Researcher: The target is a TNase-like domain-containing protein from Brevibacillus, possibly a single domain of it: MIFLSDHMKETADIMAGYITGRLFVENGTVGIQRSNGQELYLGEGDHIEVRNGDEYQPVTTWDALTAKTVEGWPLYAGLYARVKQMEKETLTVVEVSDSVTKLIYGIYFSRELAEQAVAKSDKNWWSGEPVYKELKGVSCEI

The starting nanobody is: QVQLVESGGGLVQVGGSLRLSCVVSGSISSLNGVGWYRQAPGKRREMVADIDRQDYINYAGSVKGRFTISRDNAKKTSYLQMNNVKPEDTGVYYCRLLLGSRYWGQGTQVTVSS

Backbone model:
Amino acid sequence: MIFLSDHMKETADIMAGYITGRLFVENGTVGIQRSNGQELYLGEGDHIEVRNGDEYQPVTTWDALTAKTVEGWPLYAGLYARVKQMEKETLTVVEVSDSVTKLIYGIYFSRELAEQAVAKSDKNWWSGEPVYKELKGVSCEI
Amino acid sequence: QVQLVESGGGLVQVGGSLRLSCVVSGSISSLNGVGWYRQAPGKRREMVADIDRQDYINYAGSVKGRFTISRDNAKKTSYLQMNNVKPEDTGVYYCRLLLGSRYWGQGTQVTVSS
Repeated sequence: MIFLSDHMKETADIMAGYITGRLFVENGTVGIQRSNGQELYLGEGDHIEVRNGDEYQPVTTWDALTAKTVEGWPLYAGLYARVKQMEKETLTVVEVSDSVTKLIYGIYFSRELAEQAVAKSDKNWWSGEPVYKELKGVSCEI
Repeated sequence: QVQLVESGGGLVQVGGSLRLSCVVSGSISSLNGVGWYRQAPGKRREMVADIDRQDYINYAGSVKGRFTISRDNAKKTSYLQMNNVKPEDTGVYYCRLLLGSRYWGQGTQVTVSS
């Protein structure tokens, strides 16, 4: 009966939108390994709860990275957990540089803003032509 | 440092049984949580079974009811009892600690023949 009860609990968590699995902590990262072997990495802002007996308790990603056993191993690693990943916003920015000197003129939140800045720039700053480079995946943790 | 050594693999006929062992050694006072994984040629390594330090056990759906994971903390050893084996169970079987370090042993080959 305990085997059946555990299955019902996991099913309920999955139906509630949790991702379930084993926490792992390695090389400054924390993640969850699902039963199908898939590994998902967790960042600051993701919701983590670890199983402690019959209850779940919240654990921050910082605690998962830093809390240790008396032997020095990550305290929460290997425990069963349920998590919800926060939607992450990534920024797309445009870097403008000189084609000759390679010096960066500026970084802007859009191509339009970058072009406006170049249009207003001091002509003498440029040795070559402006080069626009889109950078994707920039973190929102400014 | 911690080392893991798998043993007990070999050739087994379909429907047969095999018992794998994983001995953990090094600077660790007890066996905490252990997981067993397997990798077939050309496939990703997949979880088979794991047991944490609270004795909470997970099995992959494909092995549930046929395989049994256990541990002996005094011997720092985990066992994987494989019963009623199928051809799809063929692969290299690895153990790992569920702590923070994702150590893998060398693995032990299991080959299921008809």

Numbering each chain sequentially, without an antibody scheme, where do they meet?

Modeller: Mostly on the target's strands and nearby loops. In the binder's CDR2, D50 and D52 form salt bridges with target R22. In CDR3, R102 pairs with target E26 and E39, while L99 and Y103 lie against target W73. Every structure and every verdict on binding here is predicted, not measured.

Researcher: What does L99→G do to the binder?

Modeller: It removes the CDR3 leucine resting on target W73. The mutant comes out ahead in the prediction and becomes the incumbent, the design that later changes build on. G99 forms a backbone hydrogen bond with target V25, and binder R102 gains a bond to target Y41, though two other backbone bonds disappear. Glycine probably lets the loop settle closer.

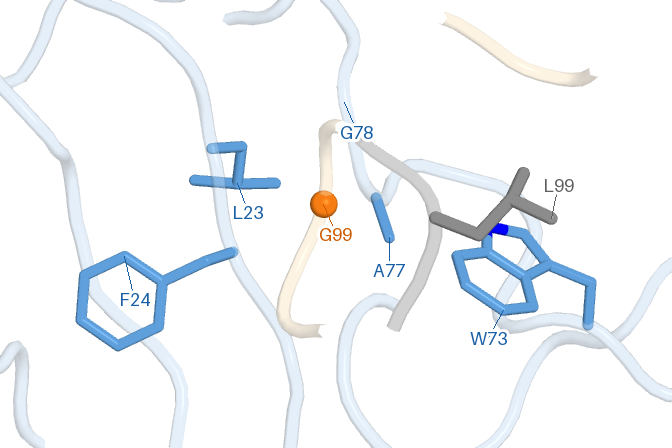
L99→G, with the old side chain in gray, the new residue in orange, and target residues including F24 and W73 in blue. Throughout, dashed lines are the polar contacts of just the one model drawn; a bond that most other predictions lack is treated as absent in the text.

Researcher: And S29→R/I51→V/R53→D?

Modeller: S29 in CDR1 hydrogen-bonds to target E71. In CDR2, I51 grazes target R22, while R53 meets target L79 and bonds to the backbone of L75 and A77. This mutant falls far behind, with no reliable pose. Reversing the charge at 53 may contribute, but the changes cannot be separated.

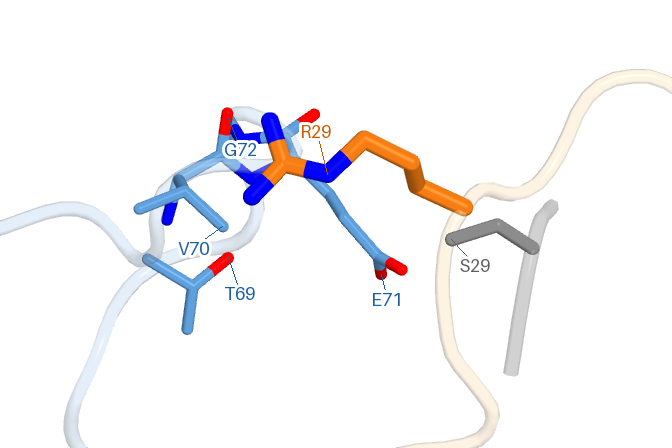
S29→R, overlaid on the incumbent's pose beside target V70, E71 and G72.

Researcher: What about N32→G/Y56→S/G99→S?

Modeller: N32 in CDR1 touches target W73, and G99 bonds to target V25. Y56 in CDR2 lies against target D6, R51 and Y80. The prediction puts the mutant far behind and cannot place it with confidence. Losing the aromatic ring is one plausible cause.

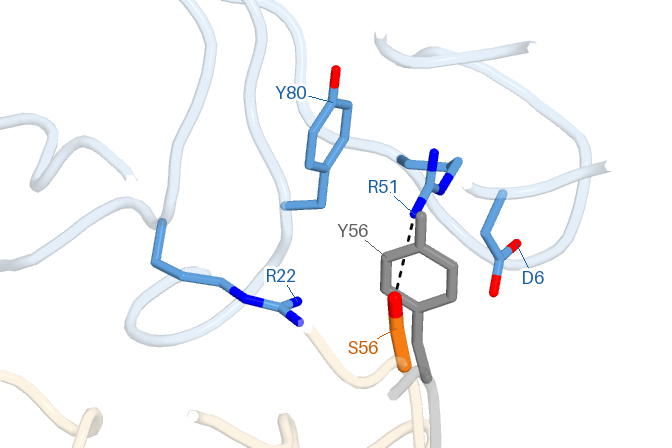
Y56→S among target D6, R22, R51 and Y80.

Researcher: How does S27→A fare?

Modeller: This CDR1 serine has no steady target contact, and the mutant comes out about level, so the incumbent stays. Alanine makes no steady contact either. Binder Y56 loses its hydrogen bond to target R51, apparently at little cost.

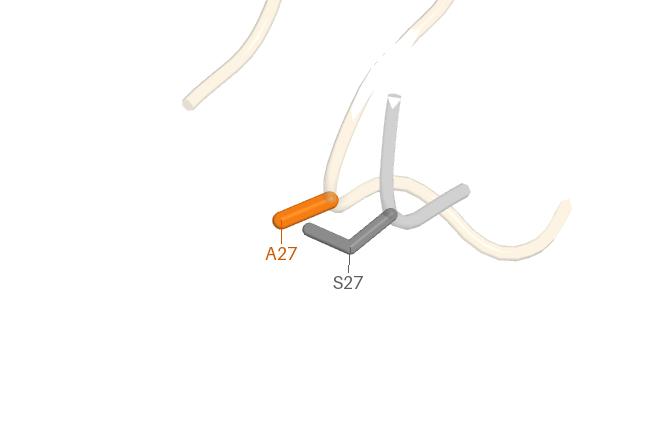
S27→A, with no target residue close enough to draw.

Researcher: What happens with Y56→P/I57→E/R102→K?

Modeller: Y56 sits against target D6, R51 and Y80, its neighbour I57 brushes target R22, and R102 engages target E39 and Y41. The mutant lands far behind, without a dependable pose. Proline removes the aromatic ring and constrains the backbone, though either other change could share the blame.

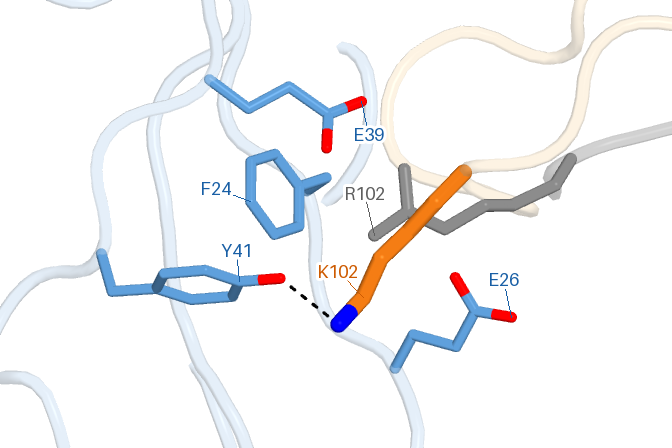
R102→K near target E26, E39 and Y41.

Researcher: And D52→Y alone?

Modeller: D52 forms a salt bridge with target R22 and touches target L79. This single change leaves the design far behind in the prediction, and no convincing pose emerges. The site likely needs a small acid, whereas tyrosine is bulky and uncharged.

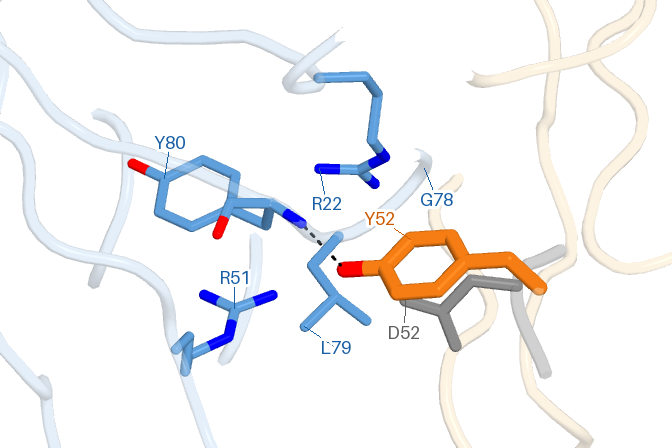
D52→Y beside target R22, L79 and Y80.

Researcher: What of D50→E/G99→I/G100→R?

Modeller: D50 pairs with target R22, G99 bonds to target V25, and G100 skims target F24, V25 and E26. The mutant comes out behind. E50 keeps the salt bridge, while I99 and R100 both lean on target W73 and the V25 bond disappears. Bulk may hold CDR3 away from that strand.

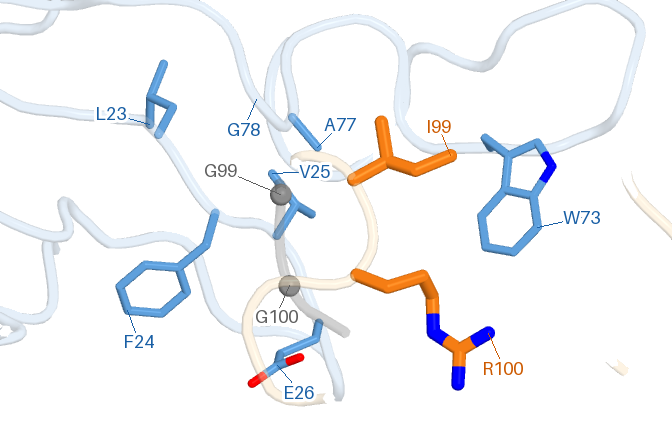
G99→I/G100→R near target F24, V25, E26 and W73.

Researcher: How about R53→I/N58→W/S101→A?

Modeller: R53 bonds to the target backbone at L75 and A77. N58 in CDR2 lightly touches target R22 and Y80, and S101 in CDR3 grazes target E26. The prediction places this one behind. W58 reaches target S35 and the backbone of A101 bonds to target E26, but I53 merely brushes target L79. Losing the arginine's bonds may outweigh the gains.

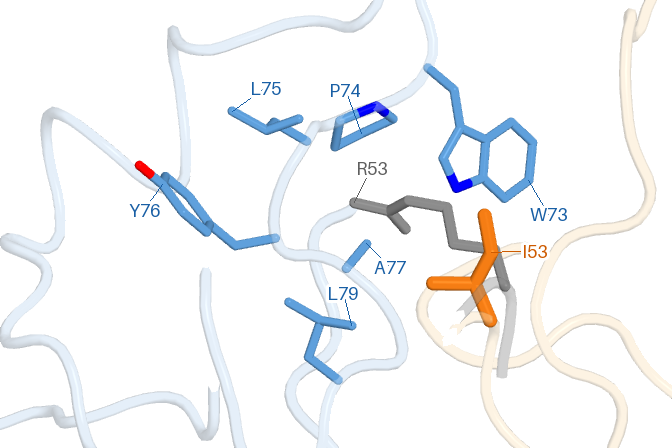
R53→I beside target L75, A77 and L79.

Researcher: What does S27→A/Y56→F/L98→F give?

Modeller: S27 has no steady partner, Y56 lies against target D6, R51 and Y80, and L98 in CDR3 rests on target R22 and G78. The mutant comes out far ahead and is the new incumbent. F56 keeps the ring's packing without the hydrogen bond to target R51. F98 adds contact with target F24 and bonds to the backbone of target V25, which G99 releases. Since S27→A alone made little difference, one or both phenylalanines probably account for the gain, perhaps through better aromatic packing.

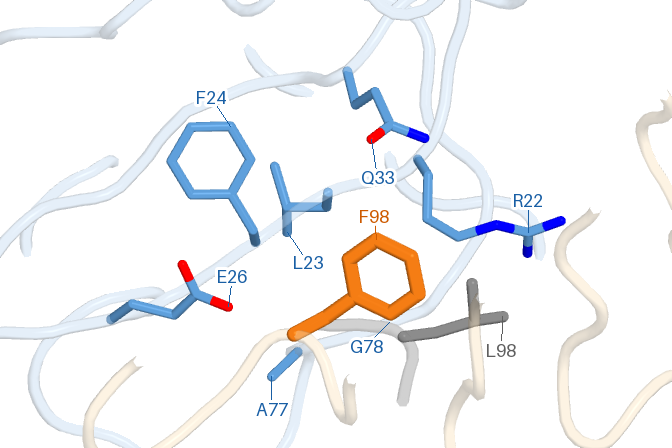
L98→F among target R22, F24 and G78.

Researcher: And A27→V/G100→V/R102→K?

Modeller: A27 grazes target E71, G100 now makes backbone bonds with target V25 and N27, and R102 bridges target E26 and E39. This mutant falls behind. V27 gains contacts with target E71 and W73, but V100 trades its backbone bonds for W73 packing, and K102 keeps only the E39 bridge. Either loss could be responsible.

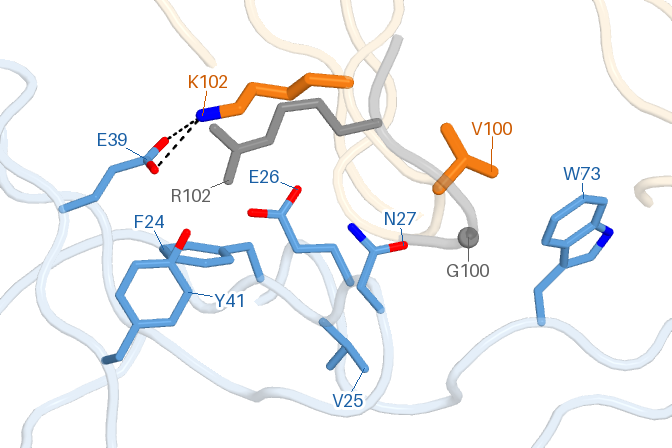
G100→V/R102→K near target V25, E26, N27, E39 and W73.

Researcher: What about S101→E?

Modeller: S101 only just reaches target N27. The prediction is essentially unchanged, and the incumbent stays. Glutamate touches N27 just as lightly, which suggests a tolerant position.

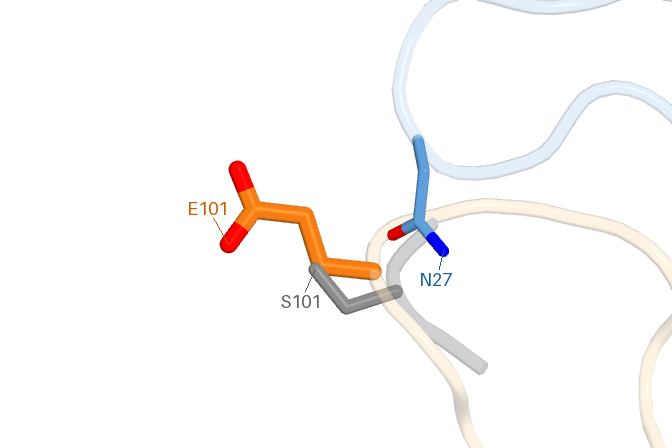
S101→E beside target N27.

Researcher: How does F56→R compare?

Modeller: F56 rests against target D6, R51 and Y80. With arginine, the design comes out behind. The pose shifts, and R56 forms salt bridges with target D6 and D54 but sits close to target R51. Repulsion between the arginines and lost ring packing likely outweigh the new pairs.

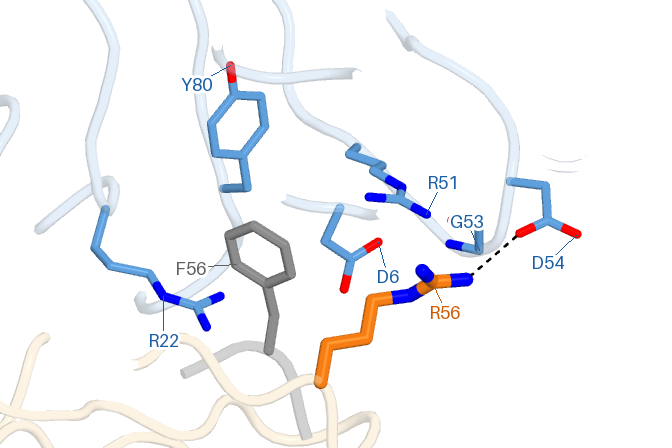
F56→R among target D6, R51, D54 and Y80.

Researcher: And V34→I?

Modeller: V34 in CDR1 makes no lasting contact with the target. The mutant finishes about even and is not kept. Isoleucine also stays clear of the target, which probably explains it.

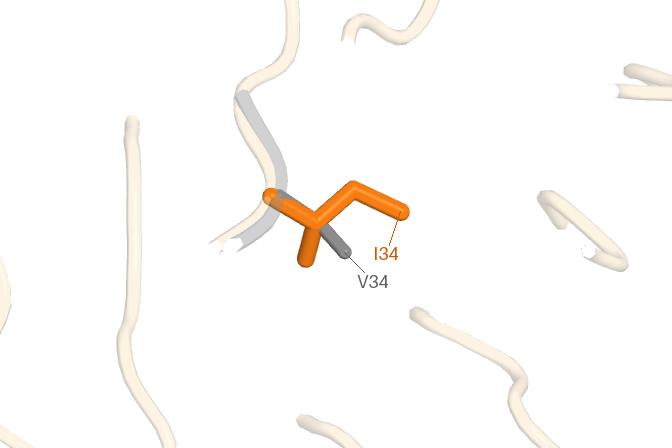
V34→I, with no target residue near enough to show.

Researcher: What comes of D50→T/N58→L/G100→I?

Modeller: D50 engages target R22 and Q33, N58 brushes target R22 and Y80, and G100 bonds to target V25 and N27. The mutant ends up far behind. L58 gains packing against target E10 and Y80, but T50 offers target R22 only hydrogen bonds, and I100 swaps its backbone bonds for contact with target W73. The lost salt bridge and backbone pairing are both plausible causes.

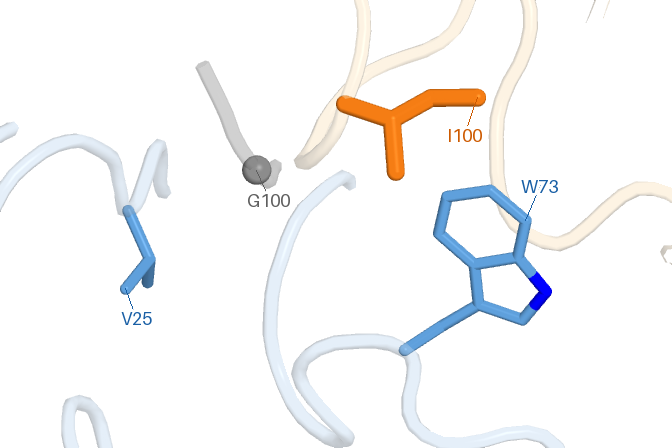
G100→I near target V25 and W73.

Researcher: And D52→E/F56→L/G99→R?

Modeller: D52 pairs with target R22, F56 covers target D6, R51 and Y80, and G99 lightly contacts several target residues, including V25 and W73. The prediction leaves this mutant far behind, with no trustworthy pose. Crowding at 99, a longer acid or the missing ring could each contribute.

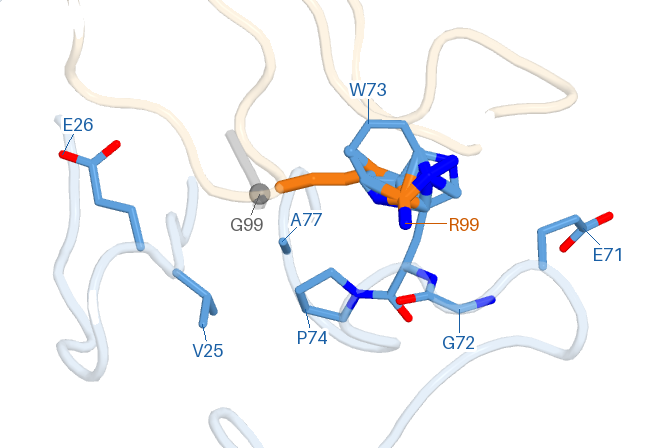
G99→R among target V25, E26, W73 and P74.

Researcher: What does V34→I/G100→P/S101→E do?

Modeller: V34 has no steady contact, G100 bonds to target V25 and N27, and S101 grazes N27. The mutant comes out ahead and becomes the incumbent. P100 nestles against target W73 and P74 while keeping the N27 backbone bond, although the V25 bonds from binder 98 and 100 go. The other two changes were each neutral alone, so proline is the likely cause. Arginine, valine and isoleucine here also reach W73 but lack the N27 bond, and proline may stiffen the loop as well.

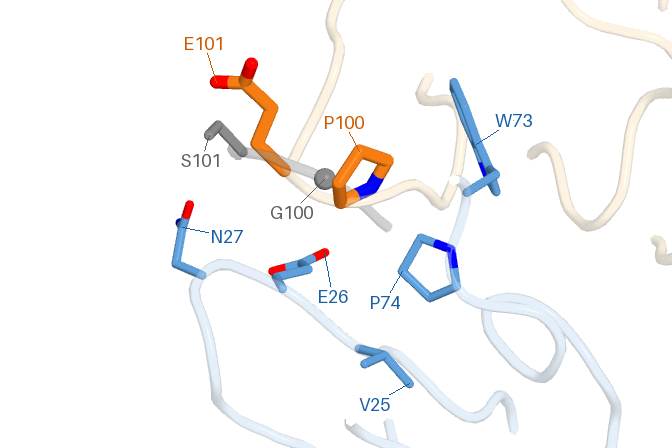
G100→P/S101→E near target E26, N27, W73 and P74.

Researcher: Which design is best overall?

Modeller: This incumbent, which carries S27→A/V34→I/Y56→F/L98→F/L99→G/G100→P/S101→E. It comes out far ahead of the start in the prediction, with a confidently modelled interface. Its sequence is: QVQLVESGGGLVQVGGSLRLSCVVSGAISSLNGIGWYRQAPGKRREMVADIDRQDFINYAGSVKGRFTISRDNAKKTSYLQMNNVKPEDTGVYYCRLFGPERYWGQGTQVTVSS

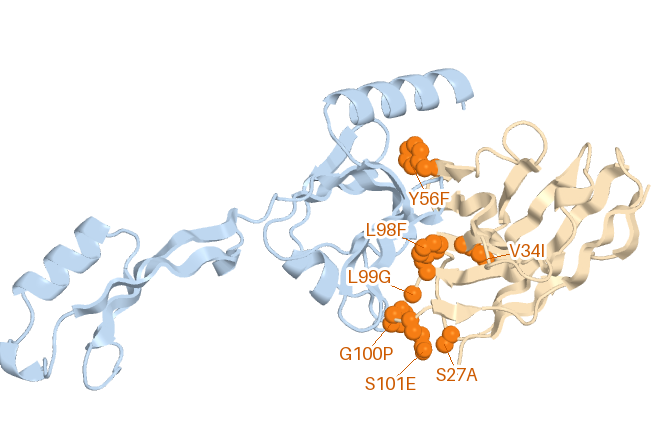
The final complex, with the target pale blue, the binder pale orange, and side chains that differ from the start as orange spheres.

Researcher: So what does this target want from a binder?

Modeller: The predictions favor aspartates at binder 50 and 52 around target R22, and arginines at 96 and 102 facing target E26 and E39. They favor aromatic rings at 56, against target R51 and Y80, and at 98, against target R22, F24 and G78. In CDR3 they prefer glycine at 99 followed by proline, which combines backbone pairing with packing against target W73 and P74. Binder R53 seems worth keeping beside target L79, while 27, 34 and 101 tolerate the single changes tried.

The predictions disfavor removing either acid, replacing the ring at 56 with a nonaromatic residue, and putting long or branched side chains at 99 or 100, though much of that evidence comes from combined changes. Extra contacts tend not to help when they cost the charge pairs, ring packing or backbone fit already in place.